Researcher: The target is the HicB family antitoxin of a type II toxin-antitoxin system from Mycobacteriaceae: MTEYTYRAMWSPNDRSYTGTCIEFPGLRGRGQTATEAIAAVERLVNQDVAAAAGTGWTPPESLTDREYSGRFVVRMSPELHAHLAVESAEQGVSLNQWVLQKLTNRRR

The starting antibody Fv, with heavy (HC) and light (LC) chains each numbered sequentially, is: VH: QVQLVQSGAEVKKPGSSVKVSCKASGYWFTNFAISWVRQAPGQGLEWIGGIFLWNDYRNYNAKFQGRVTITVDKSTTTAYMELSSLRSEDTAVYFCARGLNEKQSLDLAVWGQGTTVTVSS VL: DIQMTQSPSSLSASVGDRVTITCKASQSIGNDLAWYQQKPGKAPKFLIYAASNLESGVPDRFSGSGSGTDFTLTISSLQPEDFATYFCQQTLQVPLTFGQGTKLEIK

Computed backbone of the complex, before any changes:
């Protein structure tokens, strides 16, 4: 069983809940309660996963039930790269540490 | 400029397969979904299926499940739709189309020129 | 699946007329509706998204309205280039579904 990310949201116009799954864009479940809406979209996800079994394609990987290394490559302009290198040197920290500060300190 | 350019017309016999290509340019190919839609002569539009490229999620209209395969080649920014076990009812113009916005857009803002597939004995 | 029903199936009108085409969804789709124009031998042209927003380059004589299940495309003063077939499409969920089309013909 793959652990996917489900959400239910109240739709005032429909006076019901709409269920969605992040990994399966375009699937929608409906229900009078949040629980029913999630169950409805989960059934649709399970049907898609079962349909894939005979076709050779692989269902989407769960965004939350997988390992992340904490390492990835960011592509940027040479100008931004140089700017970050100069800033990190001015602050006396590694480029990696400086980028981490930028990513975690958005408001300033 | 955003463009979708499709392969040329095909004449096929019943029972065979057809594979239509859709070459994309002018945008970040992997950020958008691609849909395939067909139109039989004198008829309306019928969605065949689509692919969300950022996670390789494919969804097919149940009418075509088991007969259609949508694939992509990210290195050439080309999408493909293969329809097997062709019948005369599959005679149609086949379009590829891209959404308006990234990821969740299901409207079809950019269309290929269409590929006529004729299935006849 | 969400079924989309257009009316009328065909319509005859004169240049300068105000025309209205309706589209009904079998269940609520909020504002998730698009309109397309198609001329013979051509791919559909994207006109309106989110029920009421005109795509860039679409003349302002076109307008869309509605939400929930009932939607309308209006052409306020029909021009010769507007004679075409018009389709609505729900954009809420897969499978994508279209109305059967409305053919707008010159009277």
């Amino acid at each position: 069983m793959t652990e996917y990310t489900y959400r239910a949201m109240w739709s005032p116009n429909d006076r019901s809940y709409t269920g969605t799954c992040i990994e399966f864009p375009g699937l929608r479940g409906r229900g009078q309660t949040a629980t029913e809406a999630i169950a409805a979209v989960e059934r649709l996800v399970n049907q898609d996963v079962a349909a894939a079994a005979g076709t050779g394609w692989t269902p989407p990987e769960s965004l939350t039930d997988r390992e992340y290394s904490g390492r990835f490559v960011v592509r940027m302009s040479p100008e931004l790269h140089a700017h970050l290198a100069v800033e990190s040197a001015e602050q006396g920290v590694s480029l990696n540490q400086w980028v981490l500060q930028k990513l975690t300190n958005r408001r300033r | 400029q955003v463009q979708l350019v499709q392969s040329g017309a095909e004449v096929k016999k019943p029972g065979s397969s057809v594979k239509v290509s859709c070459k994309a340019s002018g945008y970040w190919f992997t950020n958008f979904a691609i849909s395939w839609v067909r139109q039989a002569p004198g008829q309306g539009l019928e969605w065949i299926g689509g692919i969300f490229l950022w996670n390789d999620y494919r969804n097919y209209n149940a009418k075509f499940q088991g007969r259609v395969t949508i694939t992509v080649d990210k290195s050439t920014t080309t999408a493909y739709m293969e329809l097997s076990s062709l019948r005369s009812e599959d005679t149609a113009v086949y379009f590829c189309a891209r959404g308006l916005n990234e990821k969740q857009s299901l409207d079809l803002a950019v269309w290929g020129q269409g590929t006529t597939v004729t299935v006849s004995s | 699946d969400i079924q989309m029903t257009q009316s009328p199936s065909s319509l005859s009108a004169s240049v300068g007329d105000r025309v209205t085409i309706t589209c009904k969804a079998s269940q609520s789709i909020g504002n998730d509706l698009a309109w397309y124009q198609q001329k013979p031998g051509k791919a559909p042209k994207f006109l309106i998204y989110a029920a009421s927003n005109l795509e860039s380059g679409v003349p302002d004589r076109f307008s869309g309205s509605g939400s929930g299940t009932d939607f309308t495309l209006t052409i306020s003063s029909l021009q010769p280039e507007d004679f075409a077939t018009y389709f609505c499409q729900q954009t809420l969920q897969v499978p994508l579904t279209f109305g059967q089309g409305t053919k707008l013909e010159i009277k």

Modeller: Every structure and outcome here is a computed prediction, untested by experiment.

Researcher: The first round is LC L92E+Q93S+V94S. L92 and Q93 rest against target R28, and V94 against target G26, with L92 and V94 also making backbone hydrogen bonds. Where does this variant stand?

Modeller: Behind the start in predicted binding, so the start remains the current lead. No reliable pose emerges, and the loss cannot be assigned to any one swap.

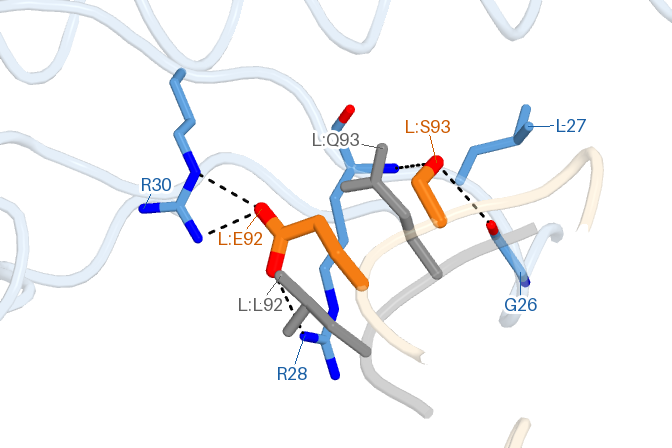
LC L92E+Q93S near target G26, R28 and R30, with old side chains gray, new ones orange and target residues blue. In every panel, a dashed line is a polar contact in that particular model; the discussion ignores those that don't recur across predictions.

Researcher: LC Q93Y replaces only the glutamine lying against target R28. Is it worth synthesizing for tighter binding?

Modeller: No, it is predicted to bind worse. Its placement is uncertain, though the rigid ring may fit poorly where a flexible side chain sat.

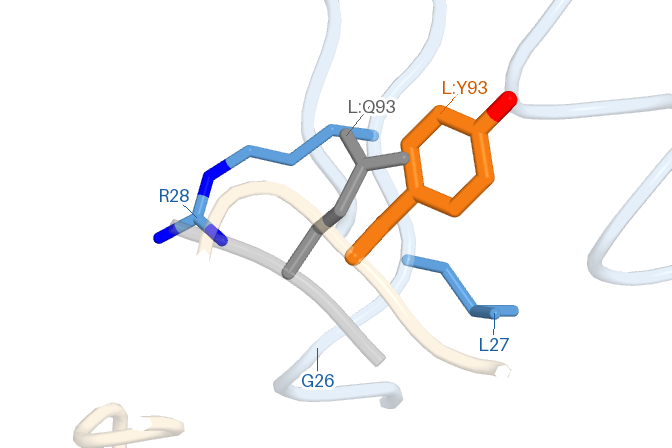
LC Q93Y beside target G26, L27 and R28.

Researcher: HC Y57T replaces a tyrosine that touches target F24, P25 and P60 and hydrogen-bonds to target D48. Keep it or drop it?

Modeller: Drop it; modelled binding suffers. There is no dependable pose, but threonine is probably too short to cover that nonpolar patch and reach the aspartate.

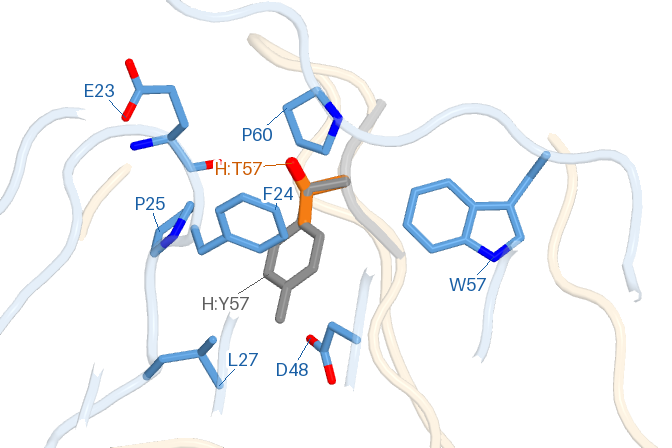
HC Y57T laid onto the earlier pose, with target F24, P25, D48 and P60.

Researcher: HC Y57N puts an amide in place of that same ring. How does it compare with the current lead?

Modeller: It falls behind in the predictions, without a clear binding mode. Asparagine can hydrogen-bond, but presumably lacks the tyrosine's reach and flat packing surface.

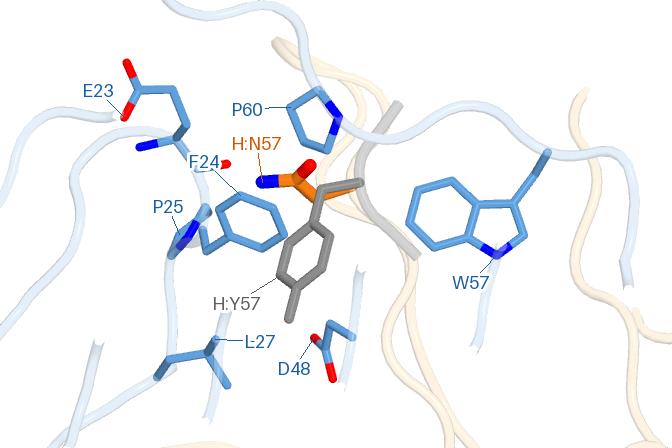
HC Y57N laid onto the earlier pose, with target F24, P25, D48 and P60.

Researcher: Next is HC W54M+N55I with LC S28E. HC W54 touches target P25, HC N55 hydrogen-bonds to the target E23 backbone, and LC S28 bonds to target D14 and R30. Is it worth making?

Modeller: No, expected binding is weaker, and the geometry is unresolved. Isoleucine has no side-chain hydrogen bond to offer, and glutamate might repel target D14, but these effects are not separated.

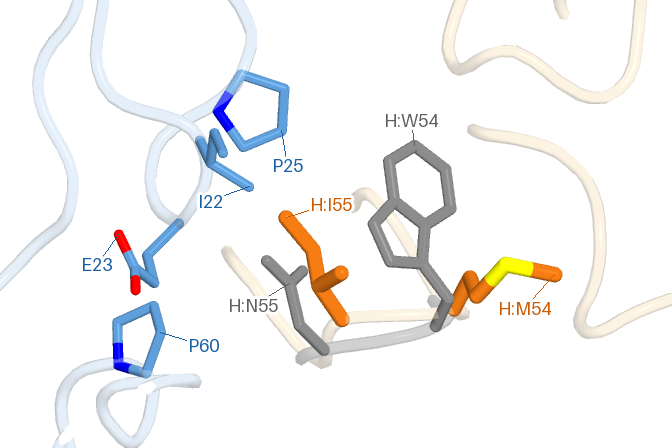
HC W54M+N55I laid onto the earlier pose, with target E23 and P25.

Researcher: LC V94A trims the valine that sits against target G26 and bonds to it backbone to backbone. Would you keep it?

Modeller: I would drop it; predicted binding declines. No trustworthy pose results, but since alanine could make the same backbone bond, lost packing is a plausible cause.

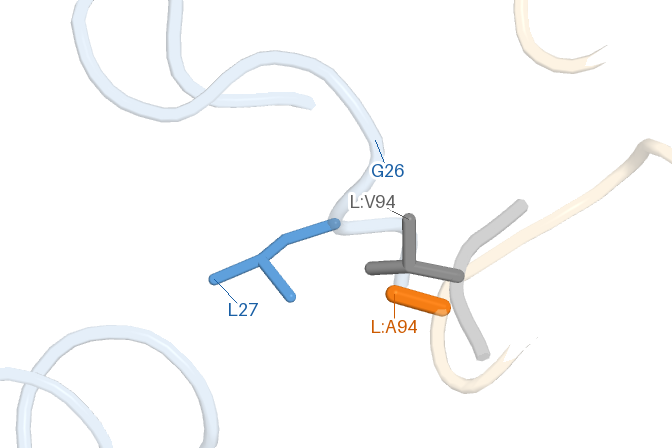
LC V94A beside target G26 and L27.

Researcher: HC N31D changes a first-loop residue with no steady target contact. Where does it stand?

Modeller: Ahead in computed binding, so it becomes the current lead. The aspartate forms a salt bridge with target R75, and the gain likely comes from adding a complementary charge with almost no change in shape.

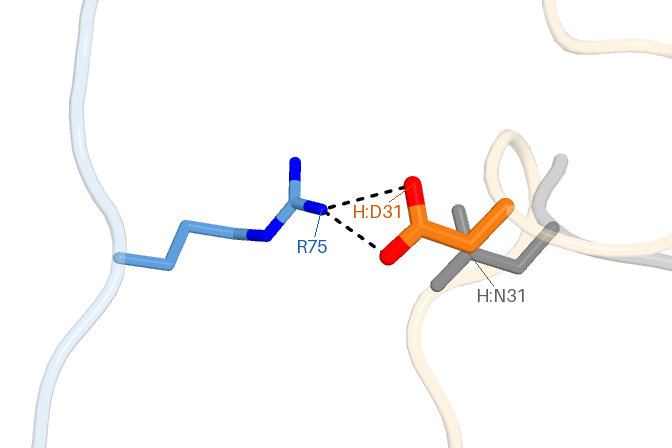
HC N31D with target R75.

Researcher: On that background comes HC N55I+R58W+L106Q. N55 bonds to the target E23 backbone, R58 leans on target W57, and L106 grazes target G26. Is it worth synthesizing?

Modeller: No, it is predicted to bind far worse. Three sites change chemistry together, and without a credible pose, none can be singled out.

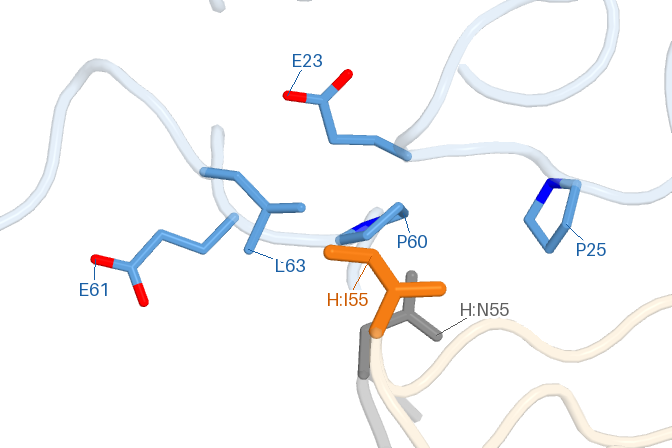
HC N55I near target E23, P25 and P60.

Researcher: HC Y57R puts arginine where tyrosine meets target F24, P25, P60 and D48. Keep or drop?

Modeller: Drop it; modelled binding suffers badly, and the pose is uncertain. Arginine could in principle pair with target D48, so this result, alongside threonine and asparagine, suggests that the aromatic ring matters.

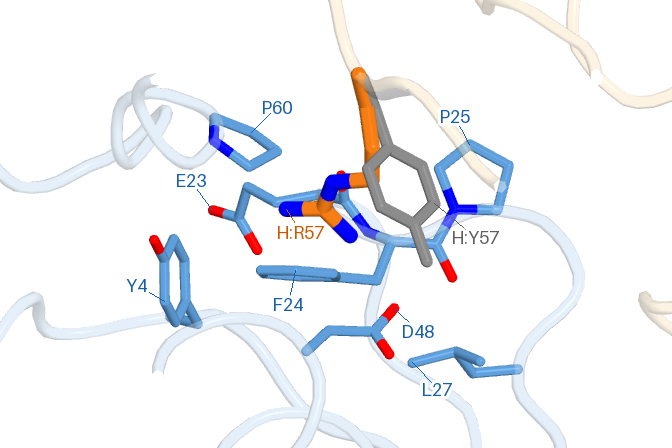
HC Y57R laid onto the earlier pose, with target F24, P25, D48 and P60.

Researcher: HC L106N alters only the third-loop leucine that brushes target G26. How does it rank?

Modeller: Far behind the current lead in predicted binding, with no reliable placement. So faint a contact does not explain the loss; perhaps the nonpolar side chain supports the loop's shape.

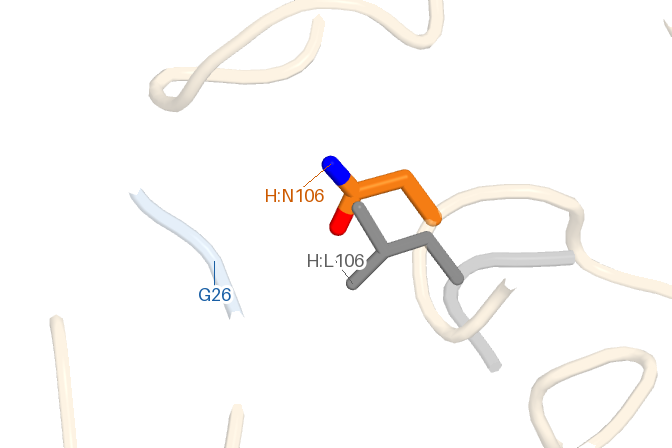
HC L106N with target G26.

Researcher: LC V94L enlarges the valine against target G26. Is that one worth making?

Modeller: Yes, likely so: computed binding improves, and it becomes the current lead. Leucine retains the backbone bond and packing with target G26, while HC Q104 loses contact with target P25. Given the alanine result, a larger nonpolar side chain may fill this space better.

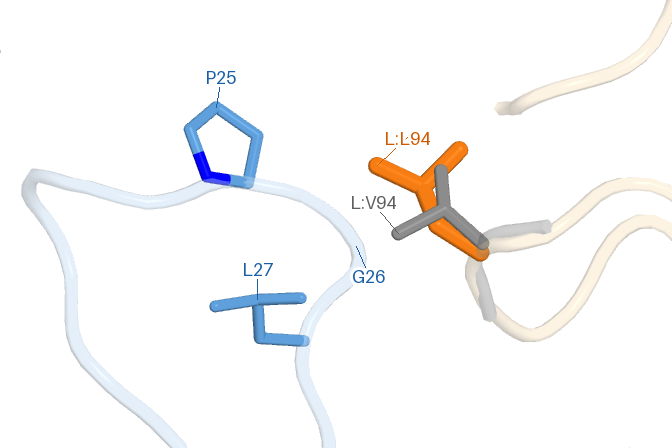
LC V94L beside target P25, G26 and L27.

Researcher: LC L92W replaces the leucine that touches target R28 and makes a backbone hydrogen bond to it. Would you keep it?

Modeller: Either way; predicted binding hardly shifts, so the current lead stays. Tryptophan preserves those contacts and also reaches target T18 and R30, without evident benefit.

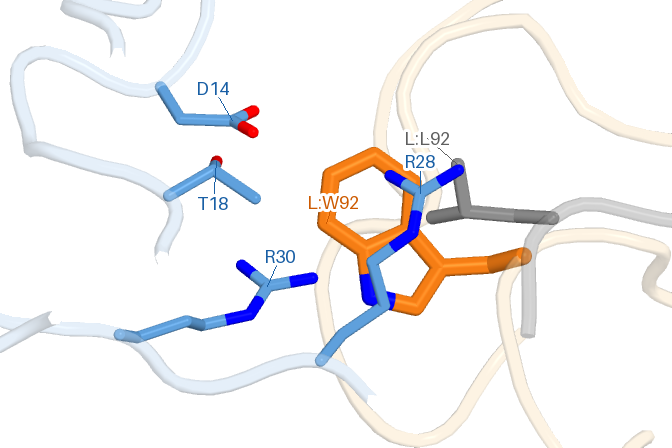
LC L92W with target T18, R28 and R30.

Researcher: LC Q93R gives a positive charge to the position resting on target R28. Where does it stand?

Modeller: Far behind in modelled binding. Arginine still touches target R28, and HC W54 regains contact with target P25, but the new charge lies near target R30. Repulsion in this arrangement is the likely cost.

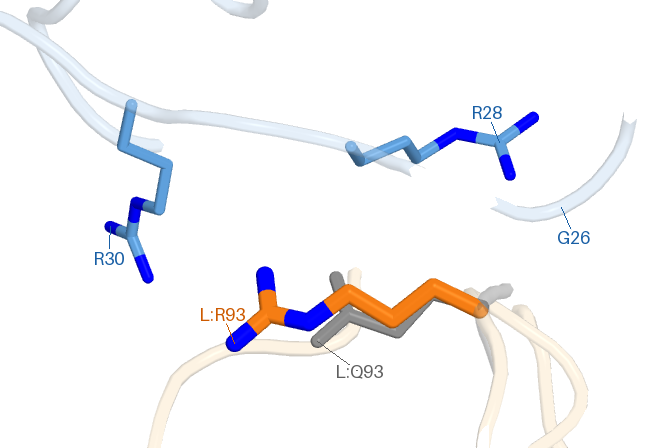
LC Q93R with target G26, R28 and R30.

Researcher: LC S28W replaces the serine that hydrogen-bonds to target D14 and, through its backbone, to target R30. Is it worth synthesizing?

Modeller: Probably not; predicted binding looks unchanged, and serine stays. The backbone bond survives, while packing against target N13 and D14 may offset the lost side-chain bond.

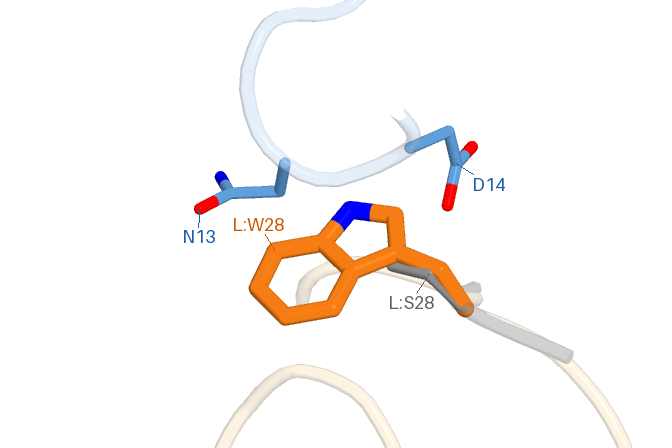
LC S28W beside target N13 and D14.

Researcher: Now HC N59H comes with LC L92W+Q93R. HC N59 hydrogen-bonds to target D48, and both LC residues contact target R28. Keep it or drop it?

Modeller: Keep it; computed binding improves, and all three swaps enter the current lead. HC H59 still bonds to target D48. LC W92 lies against target R28 and R30 without its former backbone bond, while LC R93 touches target R28 and bonds to its backbone. Elsewhere, LC D32 gains a salt bridge with target R28, LC Q27 bonds to target R30, and HC W54 touches target P25.

Neither LC swap helps alone, so the combination may seat the loops differently. The histidine's share is unknown.

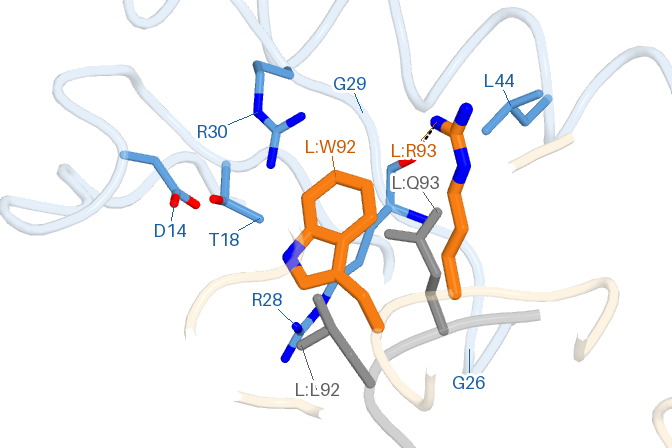
LC L92W+Q93R with target T18, G26, R28 and R30.

Researcher: Consider HC W28T+L106F with LC W92F. HC W28 rests on target R75, HC L106 on target G26, and LC W92 on target R28 and R30. How does this compare?

Modeller: It trails the current lead in predicted binding. Both phenylalanines retain the old contacts, but threonine only skims target R75, and HC W54 leaves target P25. Reduced packing may be responsible, though no single swap is isolated.

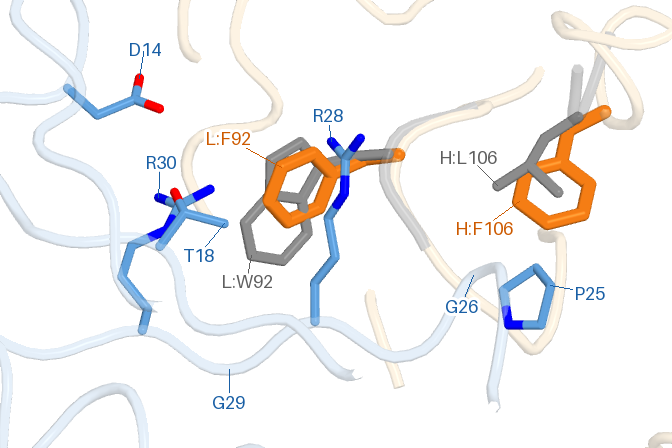
LC W92F and HC L106F with target P25, G26, R28 and R30.

Researcher: This round pairs HC R58S with LC W92Y+R93K. HC R58 touches target W57, LC W92 covers target R28 and R30, and LC R93 bonds to the target R28 backbone. Is it worth making?

Modeller: No, it is expected to bind worse. HC S58 touches and hydrogen-bonds to target W57, which also gains contacts from HC D56 and Y57. LC Y92 makes a backbone bond to target R28 but misses R30, and LC K93 packs without the arginine's bond. Also lost are the LC D32 salt bridge, the LC S28 bond to target R30 and the HC W54 contact. Together, these losses seem to outweigh the gains.

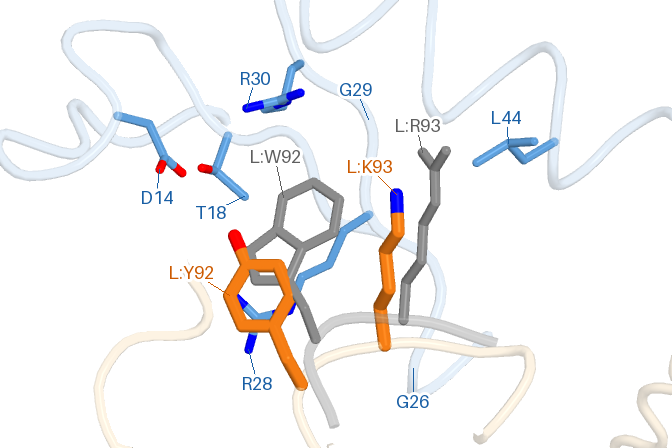
LC W92Y+R93K with target G26, R28 and R30.

Researcher: Which design ranks highest overall?

Modeller: The one carrying HC N31D+N59H and LC L92W+Q93R+V94L. It is predicted to bind far better than the start, with moderate confidence in its interface: VH: QVQLVQSGAEVKKPGSSVKVSCKASGYWFTDFAISWVRQAPGQGLEWIGGIFLWNDYRHYNAKFQGRVTITVDKSTTTAYMELSSLRSEDTAVYFCARGLNEKQSLDLAVWGQGTTVTVSS VL: DIQMTQSPSSLSASVGDRVTITCKASQSIGNDLAWYQQKPGKAPKFLIYAASNLESGVPDRFSGSGSGTDFTLTISSLQPEDFATYFCQQTWRLPLTFGQGTKLEIK

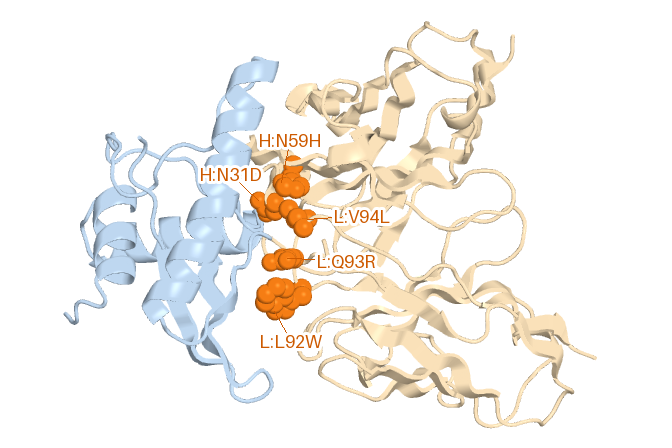
The whole final complex, with the target pale blue, the binder pale orange and side chains that differ from the start as orange spheres.

Researcher: What does this target want from a binder?

Modeller: The predictions favor tyrosine at HC 57, covering target F24, P25 and P60 while bonding to target D48. Around it sit aromatics at HC 52 and 54 and hydrogen-bonding side chains at HC 55 and 59. They also favor aspartate at HC 31 facing target R75, and leucines at HC 106 and LC 94 beside target G26. Near target R28 and R30, LC W92 and R93 are favored as a set with HC H59, while LC 28 accepts serine or tryptophan.

They argue against removing the HC 57 ring, making HC 106 polar, shrinking LC 94, or placing tyrosine or arginine at LC 93 as a lone swap.